Q: The target is a cyclic nucleotide-binding domain-containing protein from Roseobacteraceae: MPNDSFKDFATSLYSPAERIEEIIPDDLTDLAHVTRALNVSVAGTVRVITAGGDESDVFIAAGVPFPLRVTRVLATGTSATGIRGLY

The starting design is a 91-residue minibinder: SPDEKKVERLVKKALKTLKVLSKEGKKEIRELWNLIKANPKYKSQVAAMFKEMAKAVSPNDKNAQYALAFQAILLVARQNGLFELLAKMKQ

In silico complex, binder last:
């Protein structure tokens, strides 16, 4: 589980991100921290495990931060590139 | 307009079906959408933005269509200061 002392609390869409971290998709490894949003350099599908434990995907347009709390970004099923986690 | 009605249906469907959105994220999108619906200018902007972004995806890819409808709302909200307005309303 990523370290986040408030992982069980909802985070608002309007809360500014404090950090940005490049994410290398990996089917087997959780992120170090739960994201507040994802951003991508090249539009495509991003397949994730959400903070709620669901595995699913979403199409994300380039340069549009998508508010999403994510614990893992999977390599399988992800076609977007330049993925960044916003924290 | 027909484009605006399409986006409205997509938003309603997306709020029911997209599993990647947290409860808080869905609540915030719904609040932004209510502000947008109250202003014909914003509604028109969302429809135009969605139409442009949707050129990059298959019309048969419903989940991408849903995700793009949300992203159009986010862009229009940013352009018109609606995030700041929502934050003020919650104080």
């Amino acid at each position: 589980m990523p370290n986040d002392s408030f992982k069980d609390f909802a985070t608002s869409l309007y809360s500014p991100a404090e950090r940005i971290e490049e994410i290398i998709p990996d089917d087997l490894t959780d992120l170090a921290h739960v994201t507040r949003a994802l951003n991508v350099s090249v539009a495509g599908t991003v397949r994730v495990i959400t903070a709620g434990g669901d595995e699913s995907d979403v199409f994300i347009a380039a340069g549009v931060p998508f508010p999403l709390r994510v614990t893992r970004v999977l390599a399988t099923g992800t076609s977007a590139t330049g993925i960044r986690g916003l924290y | 307009s027909p484009d605006e009605k399409k986006v409205e249906r997509l938003v309603k469907k997306a709020l029911k079906t997209l599993k990647v959105l947290s409860k808080e994220g869905k609540k915030e999108i719904r609040e932004l959408w209510n502000l947008i619906k109250a202003n014909p200018k914003y509604k028109s902007q969302v429809a135009a933005m969605f139409k442009e972004m949707a050129k990059a995806v298959s019309p048969n890819d419903k989940n991408a269509q849903y995700a793009l409808a949300f992203q159009a709302i986010l862009l229009v909200a940013r352009q018109n200061g609606l995030f700041e307005l929502l934050a003020k309303m919650k104080q």

Where do they meet?

A: At a largely hydrophobic site, including target strand residues V58 and F59 and loop residues L13, Y14, A61 and V64 through L68. Binder helix 4 lies across it, with Q71 hydrogen-bonding to the target backbone. The structures and binding effects described here may be plausible, but all are computed, not measured.

Q: What does the binder swap V57I do?

A: Predicted affinity is essentially unchanged. Either side chain at this loop position rests against target F59, so the extra carbon seems to add little. The starting sequence remains the working design.

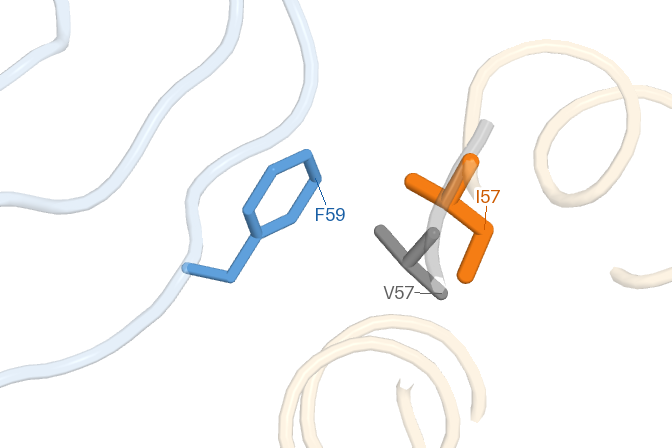
V57I beside target F59, with the old side chain gray, the new one orange and target residues blue. Dashes in these pictures mark polar contacts in a single prediction; only those that persist from model to model count as bonds in the text.

Q: What about A64M with L68F?

A: The pair is predicted to destabilize the complex and is dropped. Both original helix 4 residues touch target F59, whereas the new design cannot be placed reliably. Two larger side chains may crowd that spot.

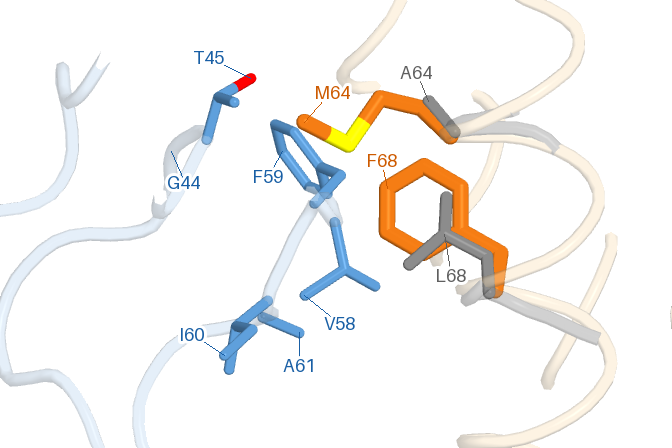
A64M and L68F laid onto the earlier pose, near target F59, I60 and A61.

Q: And S44A with L75A?

A: Predicted affinity rises, and both swaps enter the working design. Position 44, in helix 3, has no stable target contact either way. In helix 4, shortening L75 gives up a contact with target V64. The contacts don't explain the gain.

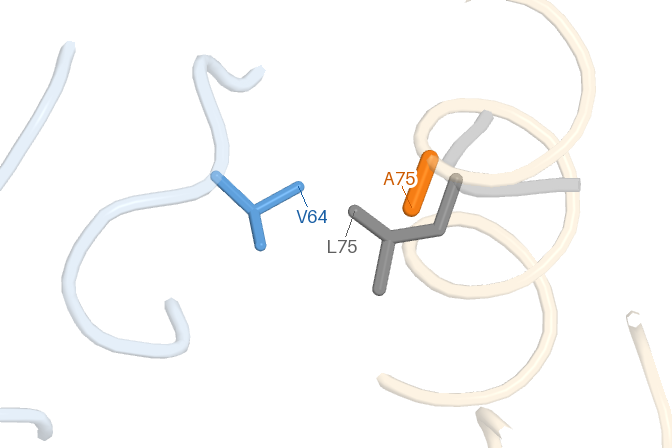
L75A beside target V64.

Q: How does E31A with L74E fare?

A: Predicted affinity falls sharply, so neither is kept. E31, in helix 2, has no regular partner on the target beforehand, but L74, in helix 4, sits against target P67. No dependable pose emerges afterward. Burying a charge at 74 is a likely cause, though the swaps aren't separated.

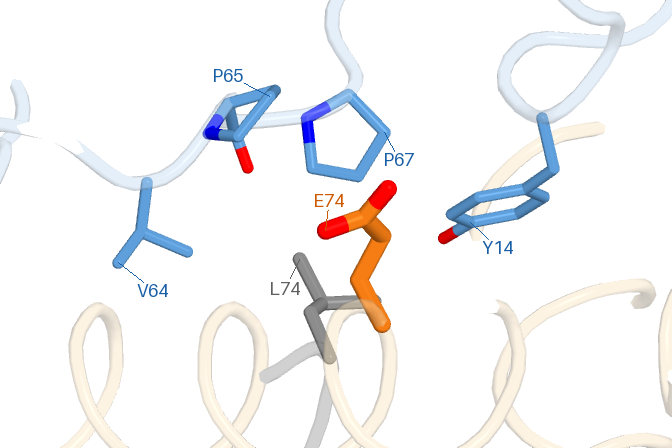
L74E with target Y14, V64, P65 and P67.

Q: What happens with M53W and A87S?

A: The predicted effect is negative, and the working design stands. M53, in helix 3, only grazes target V64, while A87, in helix 5, makes no lasting contact. Tryptophan may be too bulky here, but the new design's placement is too uncertain to tell.

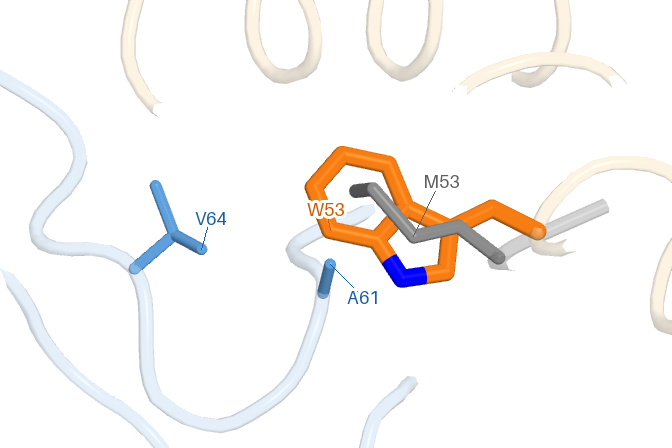
M53W near target A61 and V64.

Q: And G25V?

A: It is predicted to stabilize the complex and is carried forward. Glycine makes no consistent contact from helix 2, whereas valine reaches target P67, and binder M53 now meets target A61. The added nonpolar side chain probably fills space beside the proline ring.

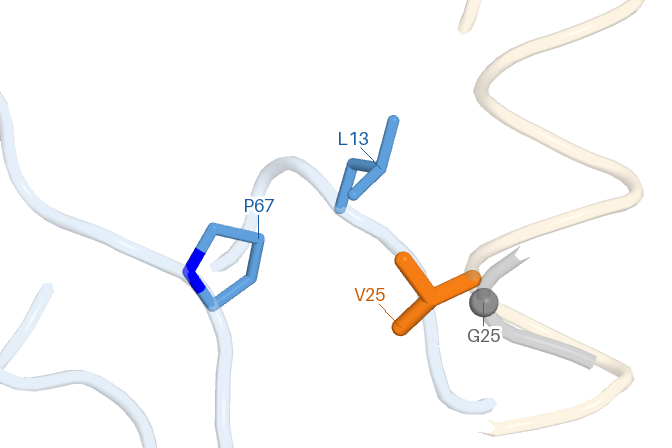
G25V with target L13 and P67.

Q: What does F70L do?

A: Predicted affinity increases, so L70 joins the working design. Neither residue steadily touches the target from this helix 4 position. Elsewhere, binder L68 gains target A61, while binder V20 loses target F66. The benefit may be indirect, through how the helix settles.

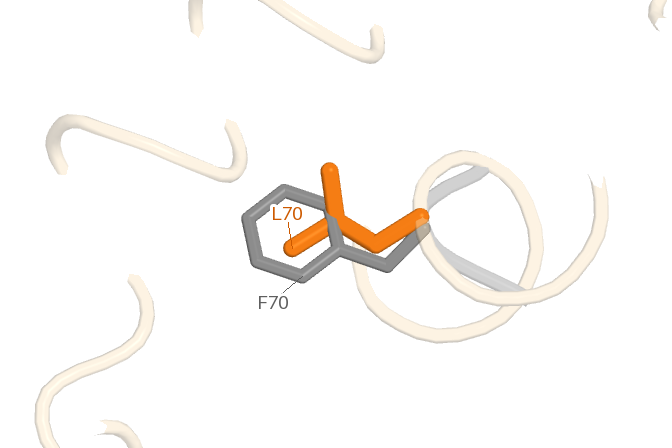
F70L, with no target residue close enough to be drawn.

Q: How about E84D?

A: The predicted effect is neutral, and E84 stays. Both acids, in helix 5, lack a persistent target contact, so their length probably matters little.

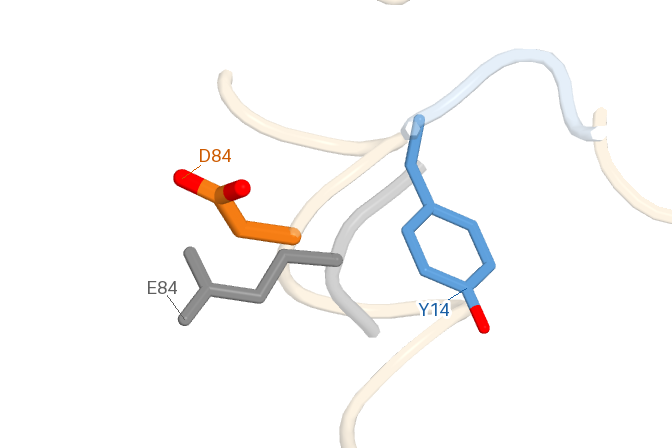
E84D with target Y14.

Q: What about L68F on its own?

A: Predicted affinity decreases, and leucine is retained. Phenylalanine keeps target F59 and A61 and adds I60, and neighboring binder residues gain packing too. However, binder Q71 loses its hydrogen bond to the backbone of target F59, and binder M53 loses target A61. Extra packing apparently fails to repay those losses.

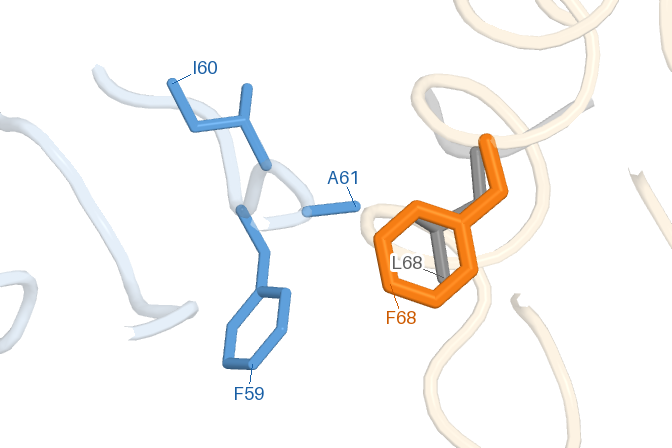
L68F with target F59, I60 and A61.

Q: And A75Y with F83V?

A: The predicted effect is positive, and the working design takes both. A75, which by now rests on target V64, becomes a tyrosine that only brushes it. In helix 5, valine keeps F83's contact with target Y14 but gives up L13. Binder R78 gains a hydrogen bond to the backbone of target P65, which may explain the improvement, though neither swap can be credited alone.

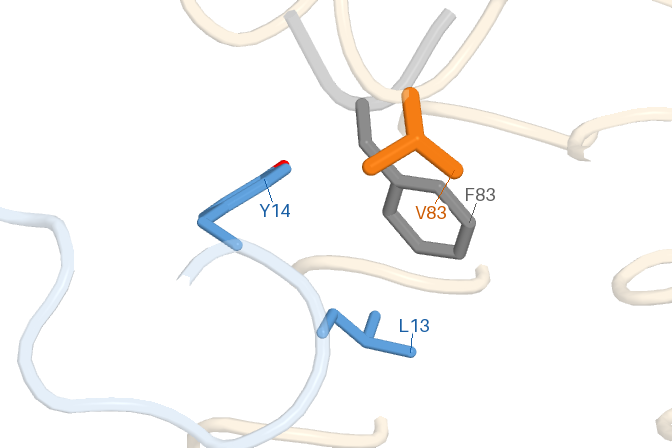
F83V with target L13 and Y14.

Q: What comes of E31F?

A: Predicted affinity holds about level, so E31 remains. In the working design it now hydrogen-bonds to target Y14, while phenylalanine finds no steady partner. That bond therefore seems dispensable.

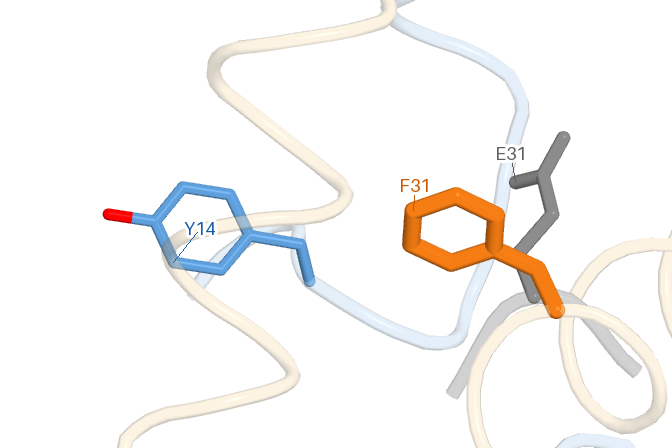
E31F beside target Y14.

Q: And L74Q?

A: This swap is predicted to destabilize the complex greatly and is discarded. Leucine nestles against target L13 and P67; glutamine keeps P67 but trades L13 for F66. Binder Y75 gains packing against target V64, while binder R78 loses its packing against target P65. A polar amide probably suits this greasy patch poorly, consistent with the design containing L74E.

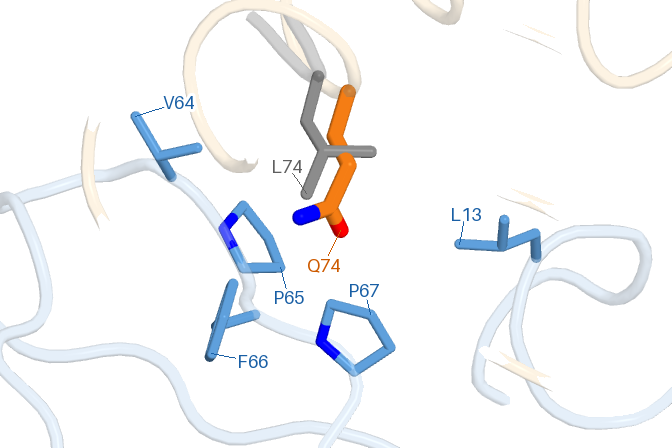
L74Q among target L13, F66 and P67.

Q: How does A64F fare?

A: Predicted affinity falls steeply, and alanine stays. Both residues touch target F59, but with phenylalanine, binder M53 and L68 lose target A61, although binder L74 gains target F66. The large ring may wedge this end of helix 4 away.

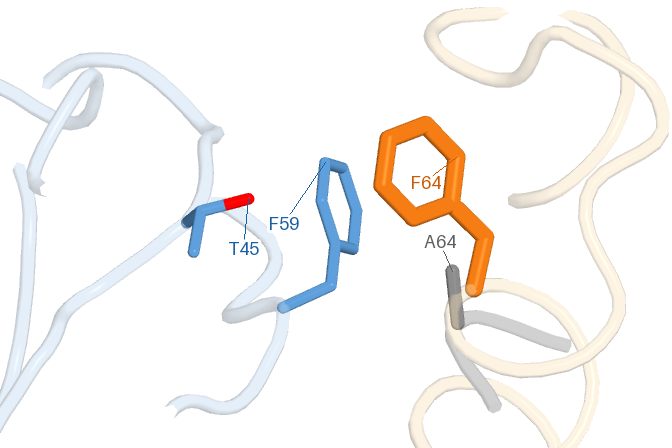
A64F with target T45 and F59.

Q: What about F50Y with R78E?

A: Predicted affinity decreases, so the pair is left out. Position 50, in helix 3, has no firm target contact before or after. R78, in helix 4, leans on target P65 and hydrogen-bonds to its backbone; glutamate does neither. Its inability to donate a bond to a carbonyl is a plausible cause, but F50Y may contribute.

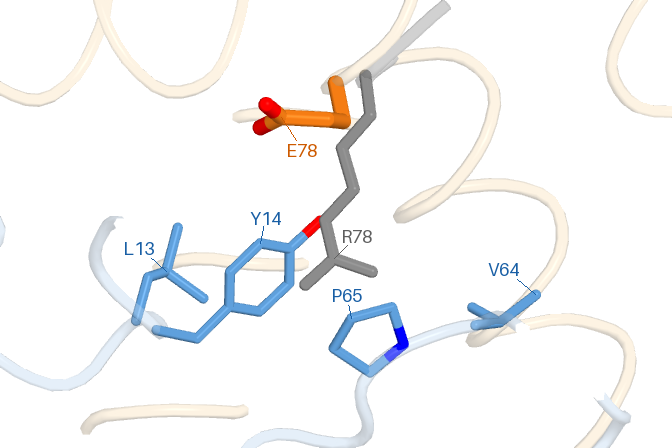
R78E near target V64 and P65.

Q: And V20F with L74K?

A: The predicted effect is strongly negative, and neither is adopted. The binder takes a different pose. Loop residue 20 moves from target V58, F66 and L68 to Y14 and P65. Residue 74 leaves target L13 and P67 to touch A61 and hydrogen-bond to the backbone of A62. This fits a need for a nonpolar residue at 74, though bulk at 20 could also matter.

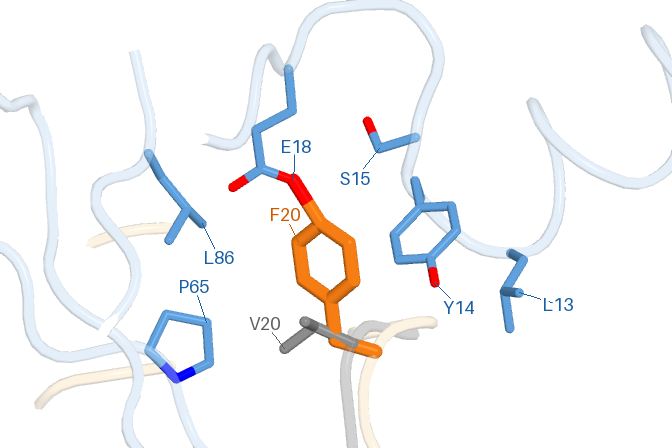
V20F near target Y14 and P65, with the old binder laid onto the new pose.

Q: What do L32Q and Q71R do?

A: Predicted affinity decreases greatly, leaving the working design unchanged. L32, in helix 2, only skims target L13. Q71 bonds to the backbone of target F59 and A61 while fitting against I60, V64 and F66. The new design has no trustworthy pose. Arginine probably cannot reproduce that compact fit, though L32Q may also disturb the binder's fold.

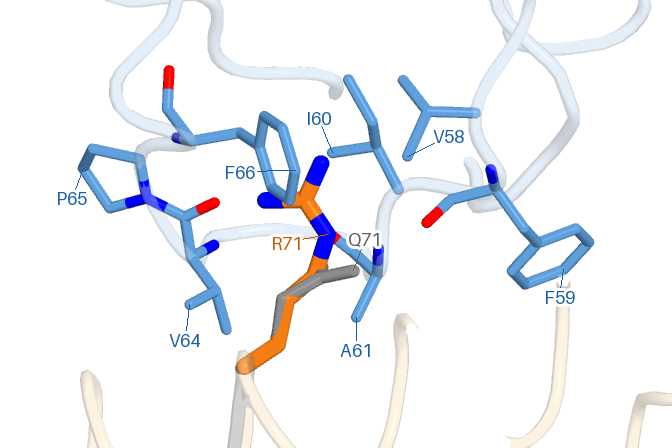
Q71R laid onto the earlier pose, near target F59, A61, V64 and F66.

Q: Which design comes out best overall?

A: The one carrying G25V, S44A, F70L, L75Y and F83V. Its predicted affinity is far above the starting design's, and its interface is modelled with confidence: SPDEKKVERLVKKALKTLKVLSKEVKKEIRELWNLIKANPKYKAQVAAMFKEMAKAVSPNDKNAQYALALQAILYVARQNGLVELLAKMKQ

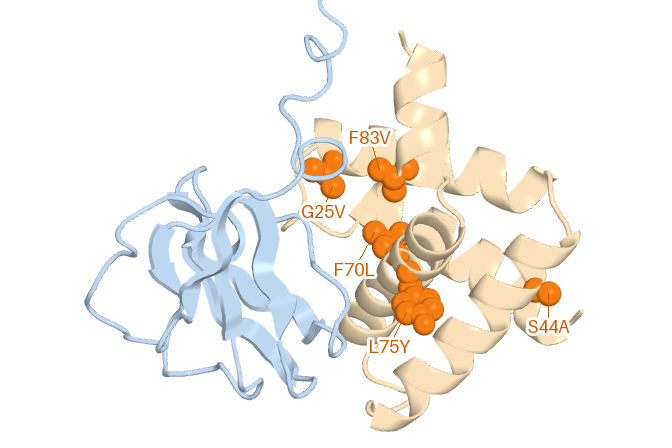
The final complex, with the target pale blue, the binder pale orange and side chains that differ from the start as orange spheres.

Q: So what does this target want from a binder?

A: The predictions favor snug nonpolar packing around hydrogen bonds to the target backbone. Binder helix 4 carries much of it: glutamine at 71 bonds to target F59 and A61, arginine at 78 bonds to target P65, and leucine at 74 covers target L13 and P67. Beside target F59, they favor small alanine at 64 and leucine at 68, with valine or isoleucine at 57. Around that core, binder V25 meets target P67, binder V20 and L21 cover target F66, and binder V83 and L86 rest on target Y14.

They disfavor polar or charged residues at 74 and aromatic bulk at 64 or 68. Replacing Q71 or R78 also looks risky, though that evidence comes from paired swaps. Added contacts alone do not ensure that predicted affinity rises, especially when they cost a backbone hydrogen bond.